# Antibody Fv design against a Peptoniphilus DUF1659 domain-containing protein

Target sequence (possibly a single domain of the protein): MAKVNVSRKLKTKLNAGLGKNGKESYKTISLDRLEENVSTENALKVGEFIGKIVDKKVKSVTKVSEEEITSEL

Starting Fv sequence: VH: EVQLVESGGGLVQPGGSLRLSCAASGFTFGLHYMHWVRQAPGKGLEWVASIFPIIGLTSYADSVKGRFTISADTSKNTAYLQMNSLRAEDTAVYYCARDHLSFSGESGRLIYAGMAYWGQGTLVTVSS VL: DIQMTQSPSSLSASVGDRVTITCRASQSISKYLAWYQQKPGKAPKLLIYSGSTLQSGVPSRFSGSRSGTDFTLTISSLQPEDFATYYCQQENRRSLTFGQGTKVEIK

Computed backbone of the complex, before any changes:
Amino acid sequence: MAKVNVSRKLKTKLNAGLGKNGKESYKTISLDRLEENVSTENALKVGEFIGKIVDKKVKSVTKVSEEEITSEL
Amino acid sequence: EVQLVESGGGLVQPGGSLRLSCAASGFTFGLHYMHWVRQAPGKGLEWVASIFPIIGLTSYADSVKGRFTISADTSKNTAYLQMNSLRAEDTAVYYCARDHLSFSGESGRLIYAGMAYWGQGTLVTVSS
Amino acid sequence: DIQMTQSPSSLSASVGDRVTITCRASQSISKYLAWYQQKPGKAPKLLIYSGSTLQSGVPSRFSGSRSGTDFTLTISSLQPEDFATYYCQQENRRSLTFGQGTKVEIK
């Protein structure tokens, strides 16, 4: 019997201004170990709040889910 | 400075209900997890429930699922624990706690760890 | 549910002794474990989080380490103010289970 372990993250990509090469640069803040698969509406709320706290414009918010499948059961 | 003040404890009969409050100051509700942890007289610590207030994400210990409800009012900077169908084994000091949230600039991670701030506790006694 | 088995349940030691408390998780919790100190009549105080990271303001004589599912809190030189009960707590997102506690008494 296979065991499935799920981990969830919310990655907020923030506009960090121009880099040394003159191109736009980005910084990602990861919110790890979420208990549940949050809705797209709630994911955006969290990402926008992070952007507000760090005073940077949000480029995008990404929900990441990983499943580890093992046979140890 | 961060302060948490619990209130609403008291004596209640088995099967009764009680609502606890945790008034928070010195920080803004949002990305901080809020927790309720209880300690029966002479016993160890037991996690009860947690909430992530900005989106209302909750989790509960198995011992209280279906009976207790954690909630938060971000406009009042206050978390609540609604306790229904109380039993004698629910008798405890109930603590409100806030996570340790830090930002790791090198990894770009918000790190939730531990319960860094605690209130003074409020006593709930469930007795006939 | 992840169960945390803490040992010993109590110990006696002299000022200056090296004190070691262990906590074992029933399944992997990665490094996500916290240690707390609690004195009678007081709320718990966070000492260590994420297995080994010292909370701000906690003396450096406290340290945490991990080997698999076994976690250790070490007090390198016990002081009179370290008389307390110590709890481990797993920080995995599913539940936040505490160990049973270890009471440290000063001889």

The site combines a largely hydrophobic helical face, a strand and the loop that follows it. In the starting design, CDR-H1 and CDR-H2 lay against the helical face, around target Val46 and Phe49. CDR-H3 paired backbone to backbone with the strand at target Ser30, and VL met the loop at target Arg33 and Glu35.

All structures and effects on binding described here were computed, and none has been tested experimentally. Binder residues are marked VH or VL and numbered sequentially along each chain, not by an antibody numbering scheme. Each variant was built from and compared with the current lead, initially the starting design.

Variant 1. Tyrosine was put in place of VL Arg94, a CDR-L3 residue that only grazed target Glu35. The change was predicted to diminish binding. The model could not place the variant reliably, so its contacts are unknown. Losing a positive charge near the acidic Glu35 may have mattered even with so little direct contact.

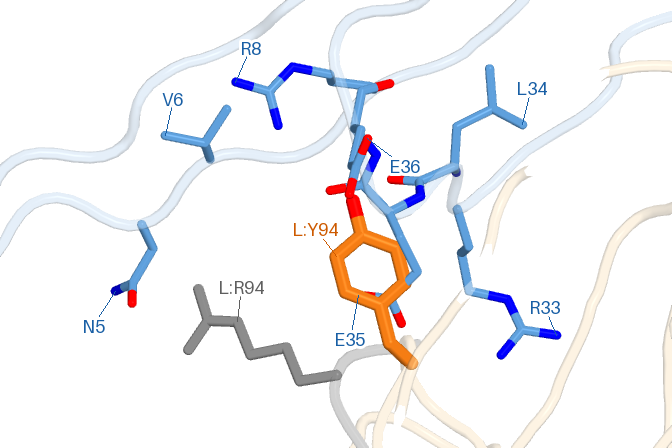
Tyrosine in place of VL Arg94, overlaid on the earlier pose near target Arg33 and Glu35, with the old side chain gray, the new one orange and target residues blue. Here and below, any dashes link polar atoms that lie close in one sampled model; the discussion ignores those that don't recur across predictions.

Variant 2. Methionine went in place of VH Phe103 in CDR-H3, whose ring rested on target Ile29. This variant was less likely to bind, by the model, and had no dependable pose. Methionine is also hydrophobic, but its flexible chain may cover a strand residue less well than a flat, rigid ring.

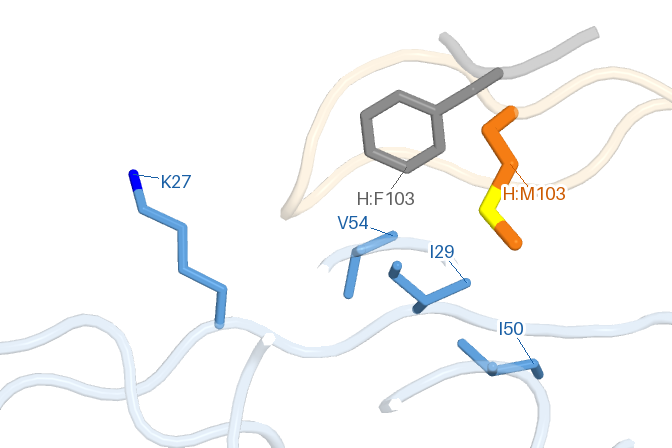
Methionine in place of VH Phe103, with target Lys27, Ile29, Ile50 and Val54.

Variant 3. This variant had valine in place of VH Ile55, which sat in CDR-H2 against target Val38, Asn42 and Val46. The model rated it less likely to bind and left its position uncertain. Valine keeps the branching of isoleucine but is a carbon shorter, so it may have filled this patch less completely.

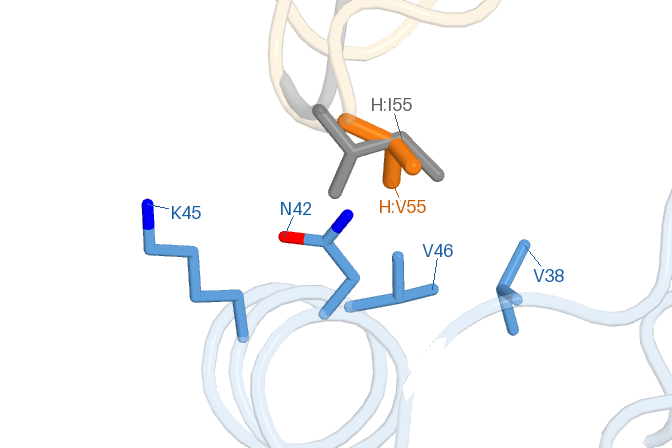
Valine in place of VH Ile55, overlaid on the earlier pose beside target Val38, Asn42, Lys45 and Val46.

Variant 4. Leucine was put in place of VH Ile54, and tyrosines in place of VL Asn92 and VL Arg94. VH Ile54 had leaned on target Phe49, while the VL residues brushed target Arg33 and Glu35, respectively. Together the changes were predicted to diminish binding, and no clear pose emerged. The tyrosine at VL 94 had been unfavorable alone, so the other changes cannot be judged from this result.

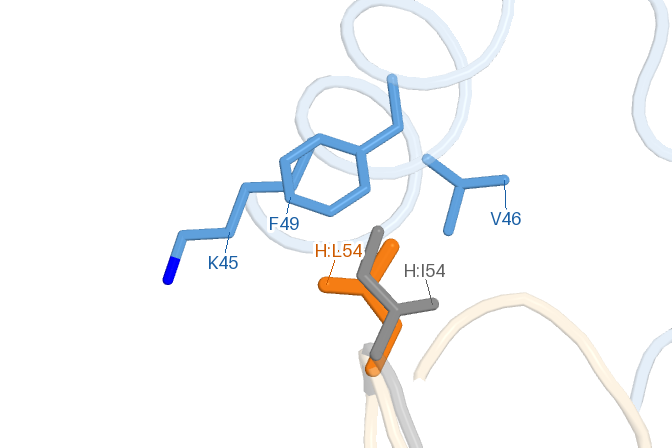
Leucine in place of VH Ile54, with target Lys45, Val46 and Phe49.

Variant 5. The changes were serine in place of VH Gly30, leucine in place of VH Phe103 and tyrosine in place of VL Arg94. The glycine, in CDR-H1, had only just reached target Phe49, the phenylalanine covered target Ile29, and the arginine grazed target Glu35. By the model, binding became less likely, with no settled arrangement on the target. Losing the ring or the charge could each have contributed, as in variants 2 and 1.

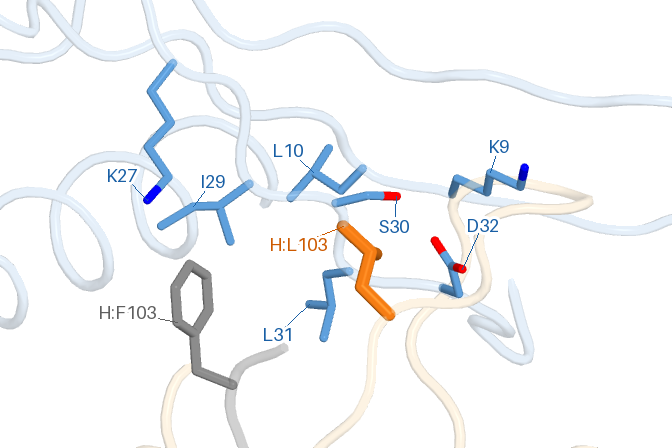
Leucine in place of VH Phe103, overlaid on the earlier pose near target Lys27, Ile29 and Ser30.

Variant 6. Glutamate went in place of VH Tyr33, asparagine in place of VH Phe52 and lysine in place of VH Arg109. The tyrosine had no consistent target contact, and the phenylalanine lay against target Leu31. The arginine formed a salt bridge with target Asp32, close to the like-charged target Lys9. The combination was predicted to diminish binding and could not be positioned with confidence. A small polar residue seems a poor partner for leucine, and lysine offers aspartate fewer hydrogen bonds than arginine does, but neither change was isolated.

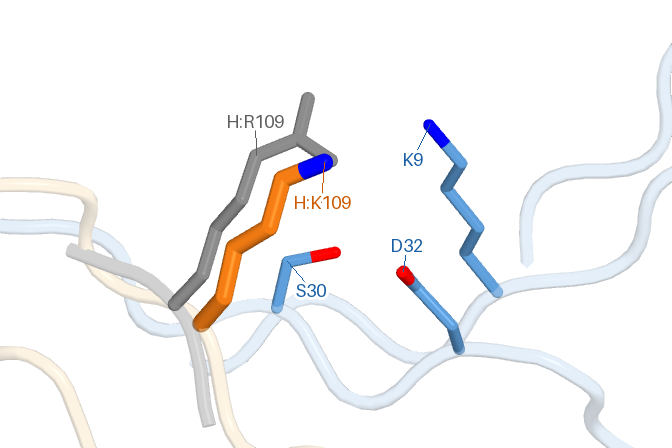
Lysine in place of VH Arg109, with target Lys9, Ser30 and Asp32.

Variant 7. Phenylalanine was put in place of VL Arg93. This CDR-L3 arginine lay against target Arg33 and Glu35 and hydrogen-bonded to the Arg33 backbone, despite the like charges. The variant was less likely to bind, by the model, and its pose was unresolved. A phenyl ring cannot donate that hydrogen bond, and the polar contacts may have been worth more than relief from repulsion.

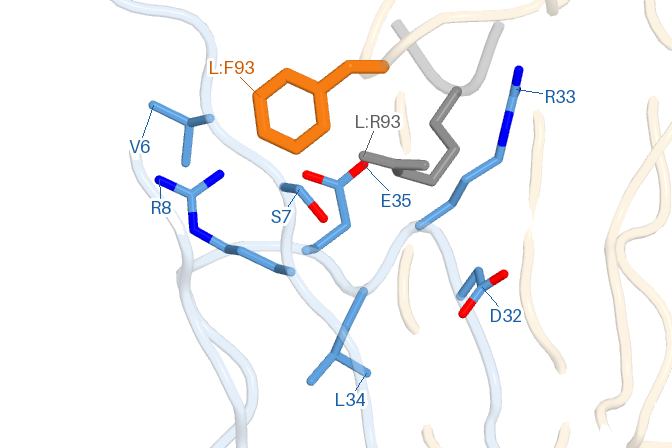
Phenylalanine in place of VL Arg93, near target Asp32, Arg33, Leu34 and Glu35.

Variant 8. This variant carried asparagine in place of VH His100, leucine in place of VH Phe103 and tyrosine in place of VL Asn92. The histidine had no regular target partner, the phenylalanine rested on target Ile29, and VL Asn92 skimmed target Arg33. Predicted binding diminished, and the model offered no trustworthy pose. The result fits a preference for a ring at VH 103, though the other changes could also be responsible.

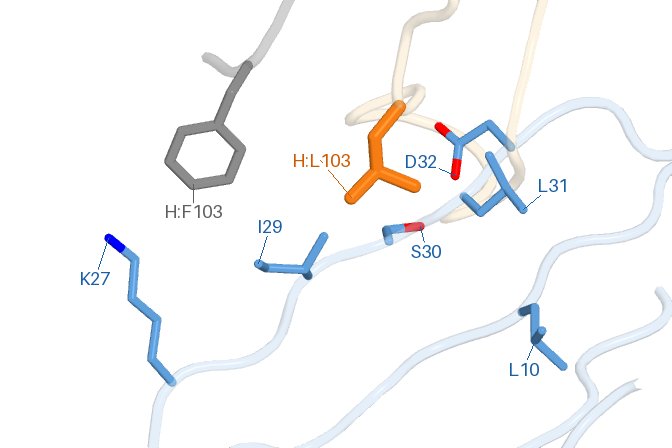
Leucine in place of VH Phe103, overlaid on the earlier pose with target Leu10, Lys27 and Ile29.

Variant 9. Leucine went in place of VH Ile54, aspartate in place of VL Asn92 and proline in place of VL Arg94. The isoleucine had pressed on target Phe49, and the VL residues lightly touched target Arg33 and Glu35. The model judged the variant less likely to bind and did not settle on a placement. Proline removes a positive charge and constrains the CDR-L3 backbone, but its effect cannot be separated from the others.

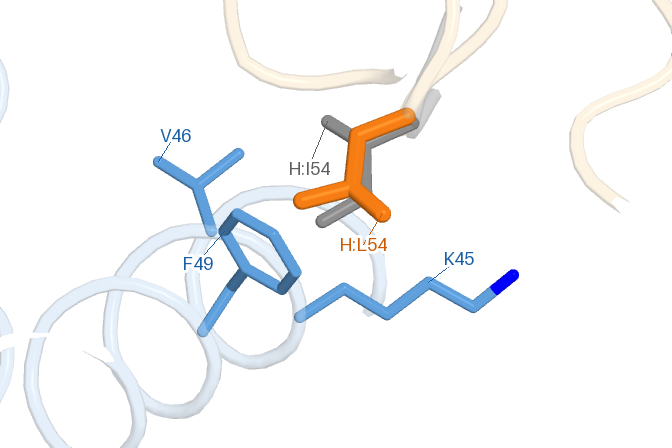
Leucine in place of VH Ile54, overlaid on the earlier pose beside target Lys45, Val46 and Phe49.

Variant 10. Leucine was put in place of VH Ile55, the residue against target Val38, Asn42 and Val46. This was predicted to diminish binding, and the pose was uncertain. Leucine matches isoleucine in size but branches farther from the backbone. Taken with the valine result, this suggests that both length and shape mattered here.

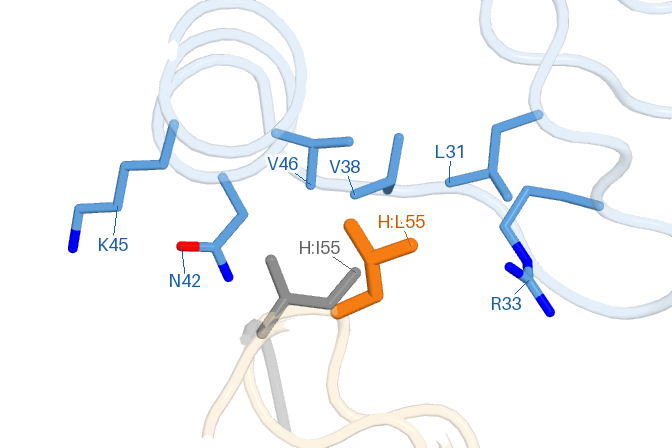
Leucine in place of VH Ile55, with target Val38, Asn42, Lys45 and Val46.

Variant 11. The changes were arginine in place of VH Gly30, tyrosine in place of VH Phe52 and methionine in place of VH Ile55. The glycine had skirted target Phe49, the phenylalanine met target Leu31, and the isoleucine covered target Val38, Asn42 and Val46. The variant was less likely to bind, by the model, with no reliable contacts to inspect. Losing the isoleucine is a plausible cause, given variants 3 and 10, so little can be inferred about the other positions.

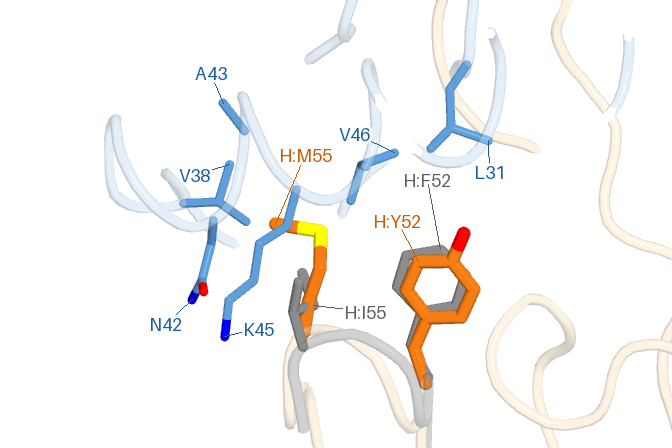
Methionine in place of VH Ile55 and tyrosine in place of VH Phe52, overlaid on the earlier pose near target Leu31, Val38, Asn42 and Val46.

Variant 12. Serine went in place of VH Ile111, a CDR-H3 residue with no lasting target contact. The change was predicted to boost binding, and this variant became the current lead. The serine hydrogen-bonded to target Asp32. VH Arg109 also gained close packing against that aspartate, and VH Phe52 reached target Val46. A small hydroxyl side chain probably suited this acidic spot because it offered a hydrogen bond that isoleucine could not.

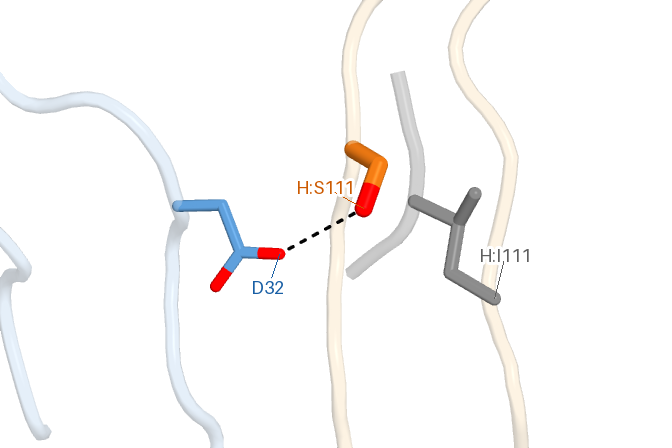
Serine in place of VH Ile111, with target Asp32.

Variant 13. Histidine was put in place of VH Ile55, and lysines in place of VH Arg109 and VL Tyr32. In the current lead, the isoleucine touched target Val38, Asn42, Lys45 and Val46. The arginine packed and formed a salt bridge with target Asp32, and the CDR-L1 tyrosine lay against target Arg33. This variant was far less likely to bind, by the model, and lacked a credible pose. It disturbed the helix, strand and loop contacts at once and may have set a positive charge against Arg33, so no single cause can be named.

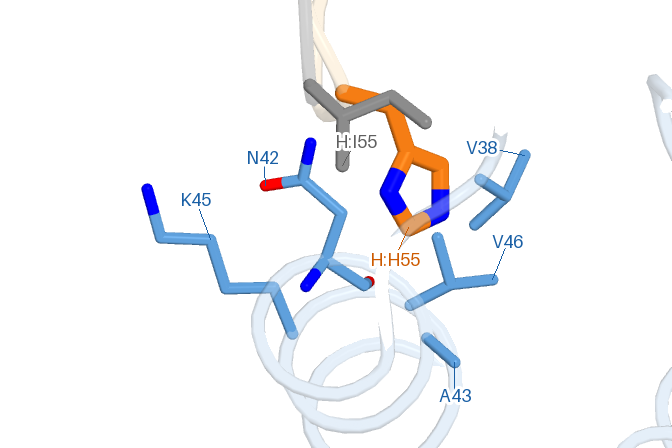
Histidine in place of VH Ile55, overlaid on the earlier pose with target Val38, Asn42, Lys45 and Val46.

Variant 14. Aspartate went in place of VL Glu91 in CDR-L3, which made a backbone hydrogen bond with target Arg33. Binding became more likely, by the model, and the variant took over as the current lead, keeping VH Ser111. The aspartate retained the hydrogen bond and added a salt bridge with Arg33, probably because its shorter side chain placed the same charge better. VH Phe52 gained contact with target Leu34, and VH Ile54 with target Lys45 and Val46. VH Leu57 lost touch with target Glu35, and VH Tyr112 lost its backbone hydrogen bond to Arg33.

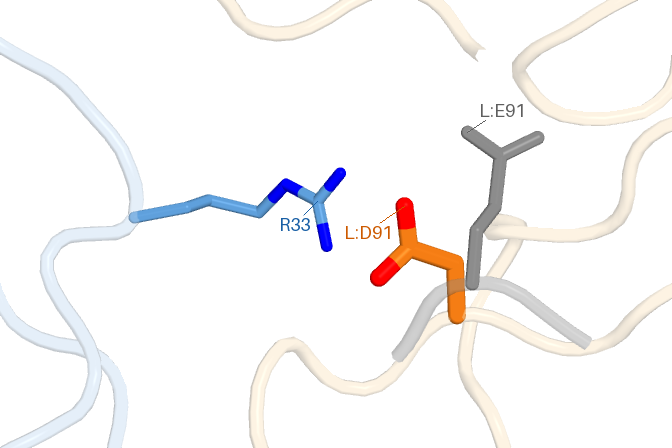
Aspartate in place of VL Glu91, with target Arg33.

Variant 15. Tyrosine was put in place of VL Arg94, this time in the current lead. Here the arginine hydrogen-bonded to the backbone of target Glu35 and sat near the like-charged target Arg8. The change was predicted to diminish binding. The tyrosine packed against Glu35, as did VH Leu57, but the hydrogen bond was gone. VL Arg93 lost contact with Glu35, and VH Ile54 with target Lys45 and Val46. As in variant 1, a ring seemed a poor substitute for a positive side chain beside this glutamate.

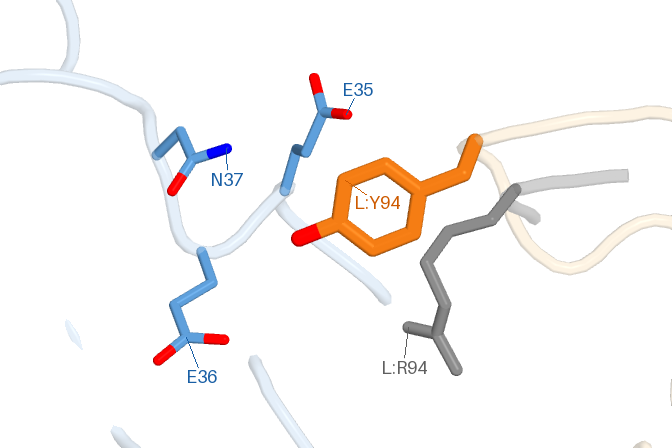
Tyrosine in place of VL Arg94, with target Glu35, Glu36 and Asn37.

Variant 16. Tyrosine went in place of VH Leu31, which nestled in CDR-H1 against target Phe49, Ile50 and Ile53. The model predicted sharply diminished binding and found no convincing placement. A larger, rigid ring with a polar tip may not have fitted among these hydrophobic side chains.

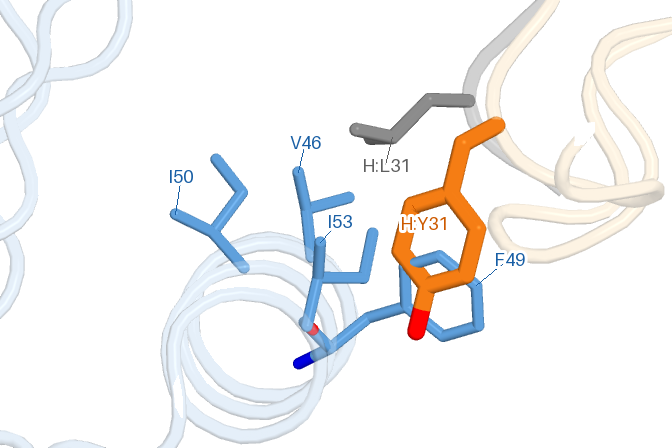
Tyrosine in place of VH Leu31, overlaid on the earlier pose with target Val46, Phe49, Ile50 and Ile53.

Variant 17. Tryptophan was put in place of VH Phe52, serine in place of VH Gly108 and phenylalanine in place of VH Tyr112. VH Phe52 had touched target Leu34 and Val46, the glycine paired its backbone with target Ser30, and the tyrosine rested on target Leu31. Together the changes were predicted to boost binding, making this the current lead. The tryptophan spanned target Leu31, Leu34 and Val46. The serine kept the backbone pairing and added contact with target Ile29. The new phenylalanine stayed on target Leu31 and regained the backbone hydrogen bond to target Arg33. Elsewhere, VL Arg94 formed a salt bridge with target Glu35 and VH Leu57 packed against it, while VL Arg93 lost that contact and VH Leu31 lost target Ile50. Fuller hydrophobic coverage may explain the gain, but no change can be credited alone.

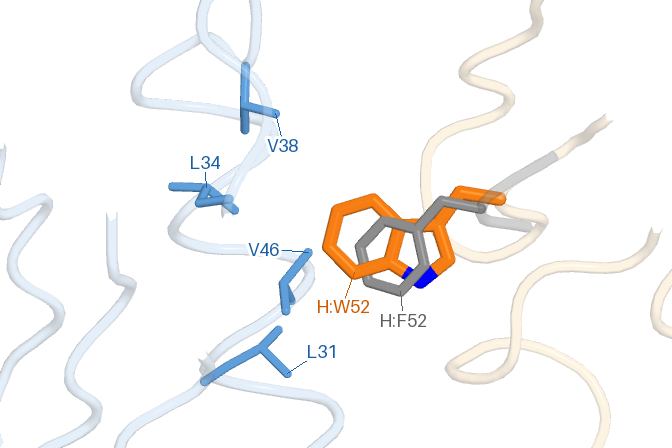
Tryptophan in place of VH Phe52, with target Leu31, Leu34, Val38 and Val46.

Variant 17 was the best design overall, carrying VH Trp52, Ser108, Ser111 and Phe112 together with VL Asp91. It was far more likely to bind than the starting design, by the model, although its predicted interface was only moderately confident.

Final Fv sequence: VH: EVQLVESGGGLVQPGGSLRLSCAASGFTFGLHYMHWVRQAPGKGLEWVASIWPIIGLTSYADSVKGRFTISADTSKNTAYLQMNSLRAEDTAVYYCARDHLSFSGESSRLSFAGMAYWGQGTLVTVSS VL: DIQMTQSPSSLSASVGDRVTITCRASQSISKYLAWYQQKPGKAPKLLIYSGSTLQSGVPSRFSGSRSGTDFTLTISSLQPEDFATYYCQQDNRRSLTFGQGTKVEIK

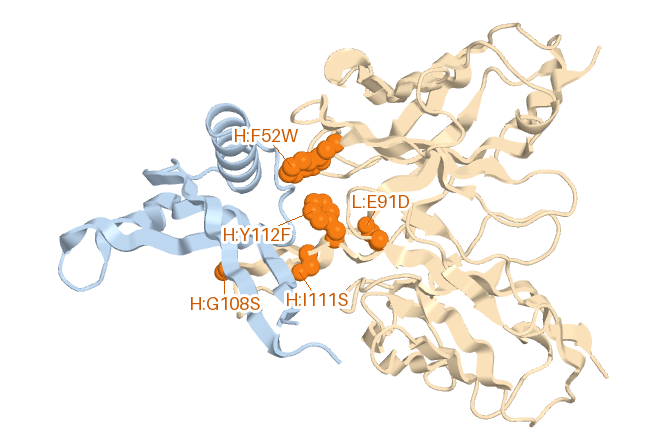
The final complex, with the target pale blue, the binder pale orange and the side chains that differ from the start shown as orange spheres.

On the hydrophobic face, the predictions favor closely fitted nonpolar side chains: VH Leu31 and Ile54 on target Phe49, and VH Ile55 on target Val38 and Asn42. VH Trp52 and Phe112 over target Leu31 belong to the best design, but were supported only as a group with VH Ser108.

Along the strand, the predictions favor backbone pairing through VH 108 and Leu110, with VH Arg109 and the small hydrogen-bond donor VH Ser111 meeting target Asp32. At the loop they favor complementary charge: the short acidic VL Asp91 for target Arg33, which also rests against VL Tyr32, and VL Arg94 for target Glu35.

The predictions argue against tyrosine at VH 31, even conservative replacements of VH Ile55, and aromatic rings in place of VL Arg93 or Arg94. They also favor keeping VH Phe103, although it had no steady target contact in the final model.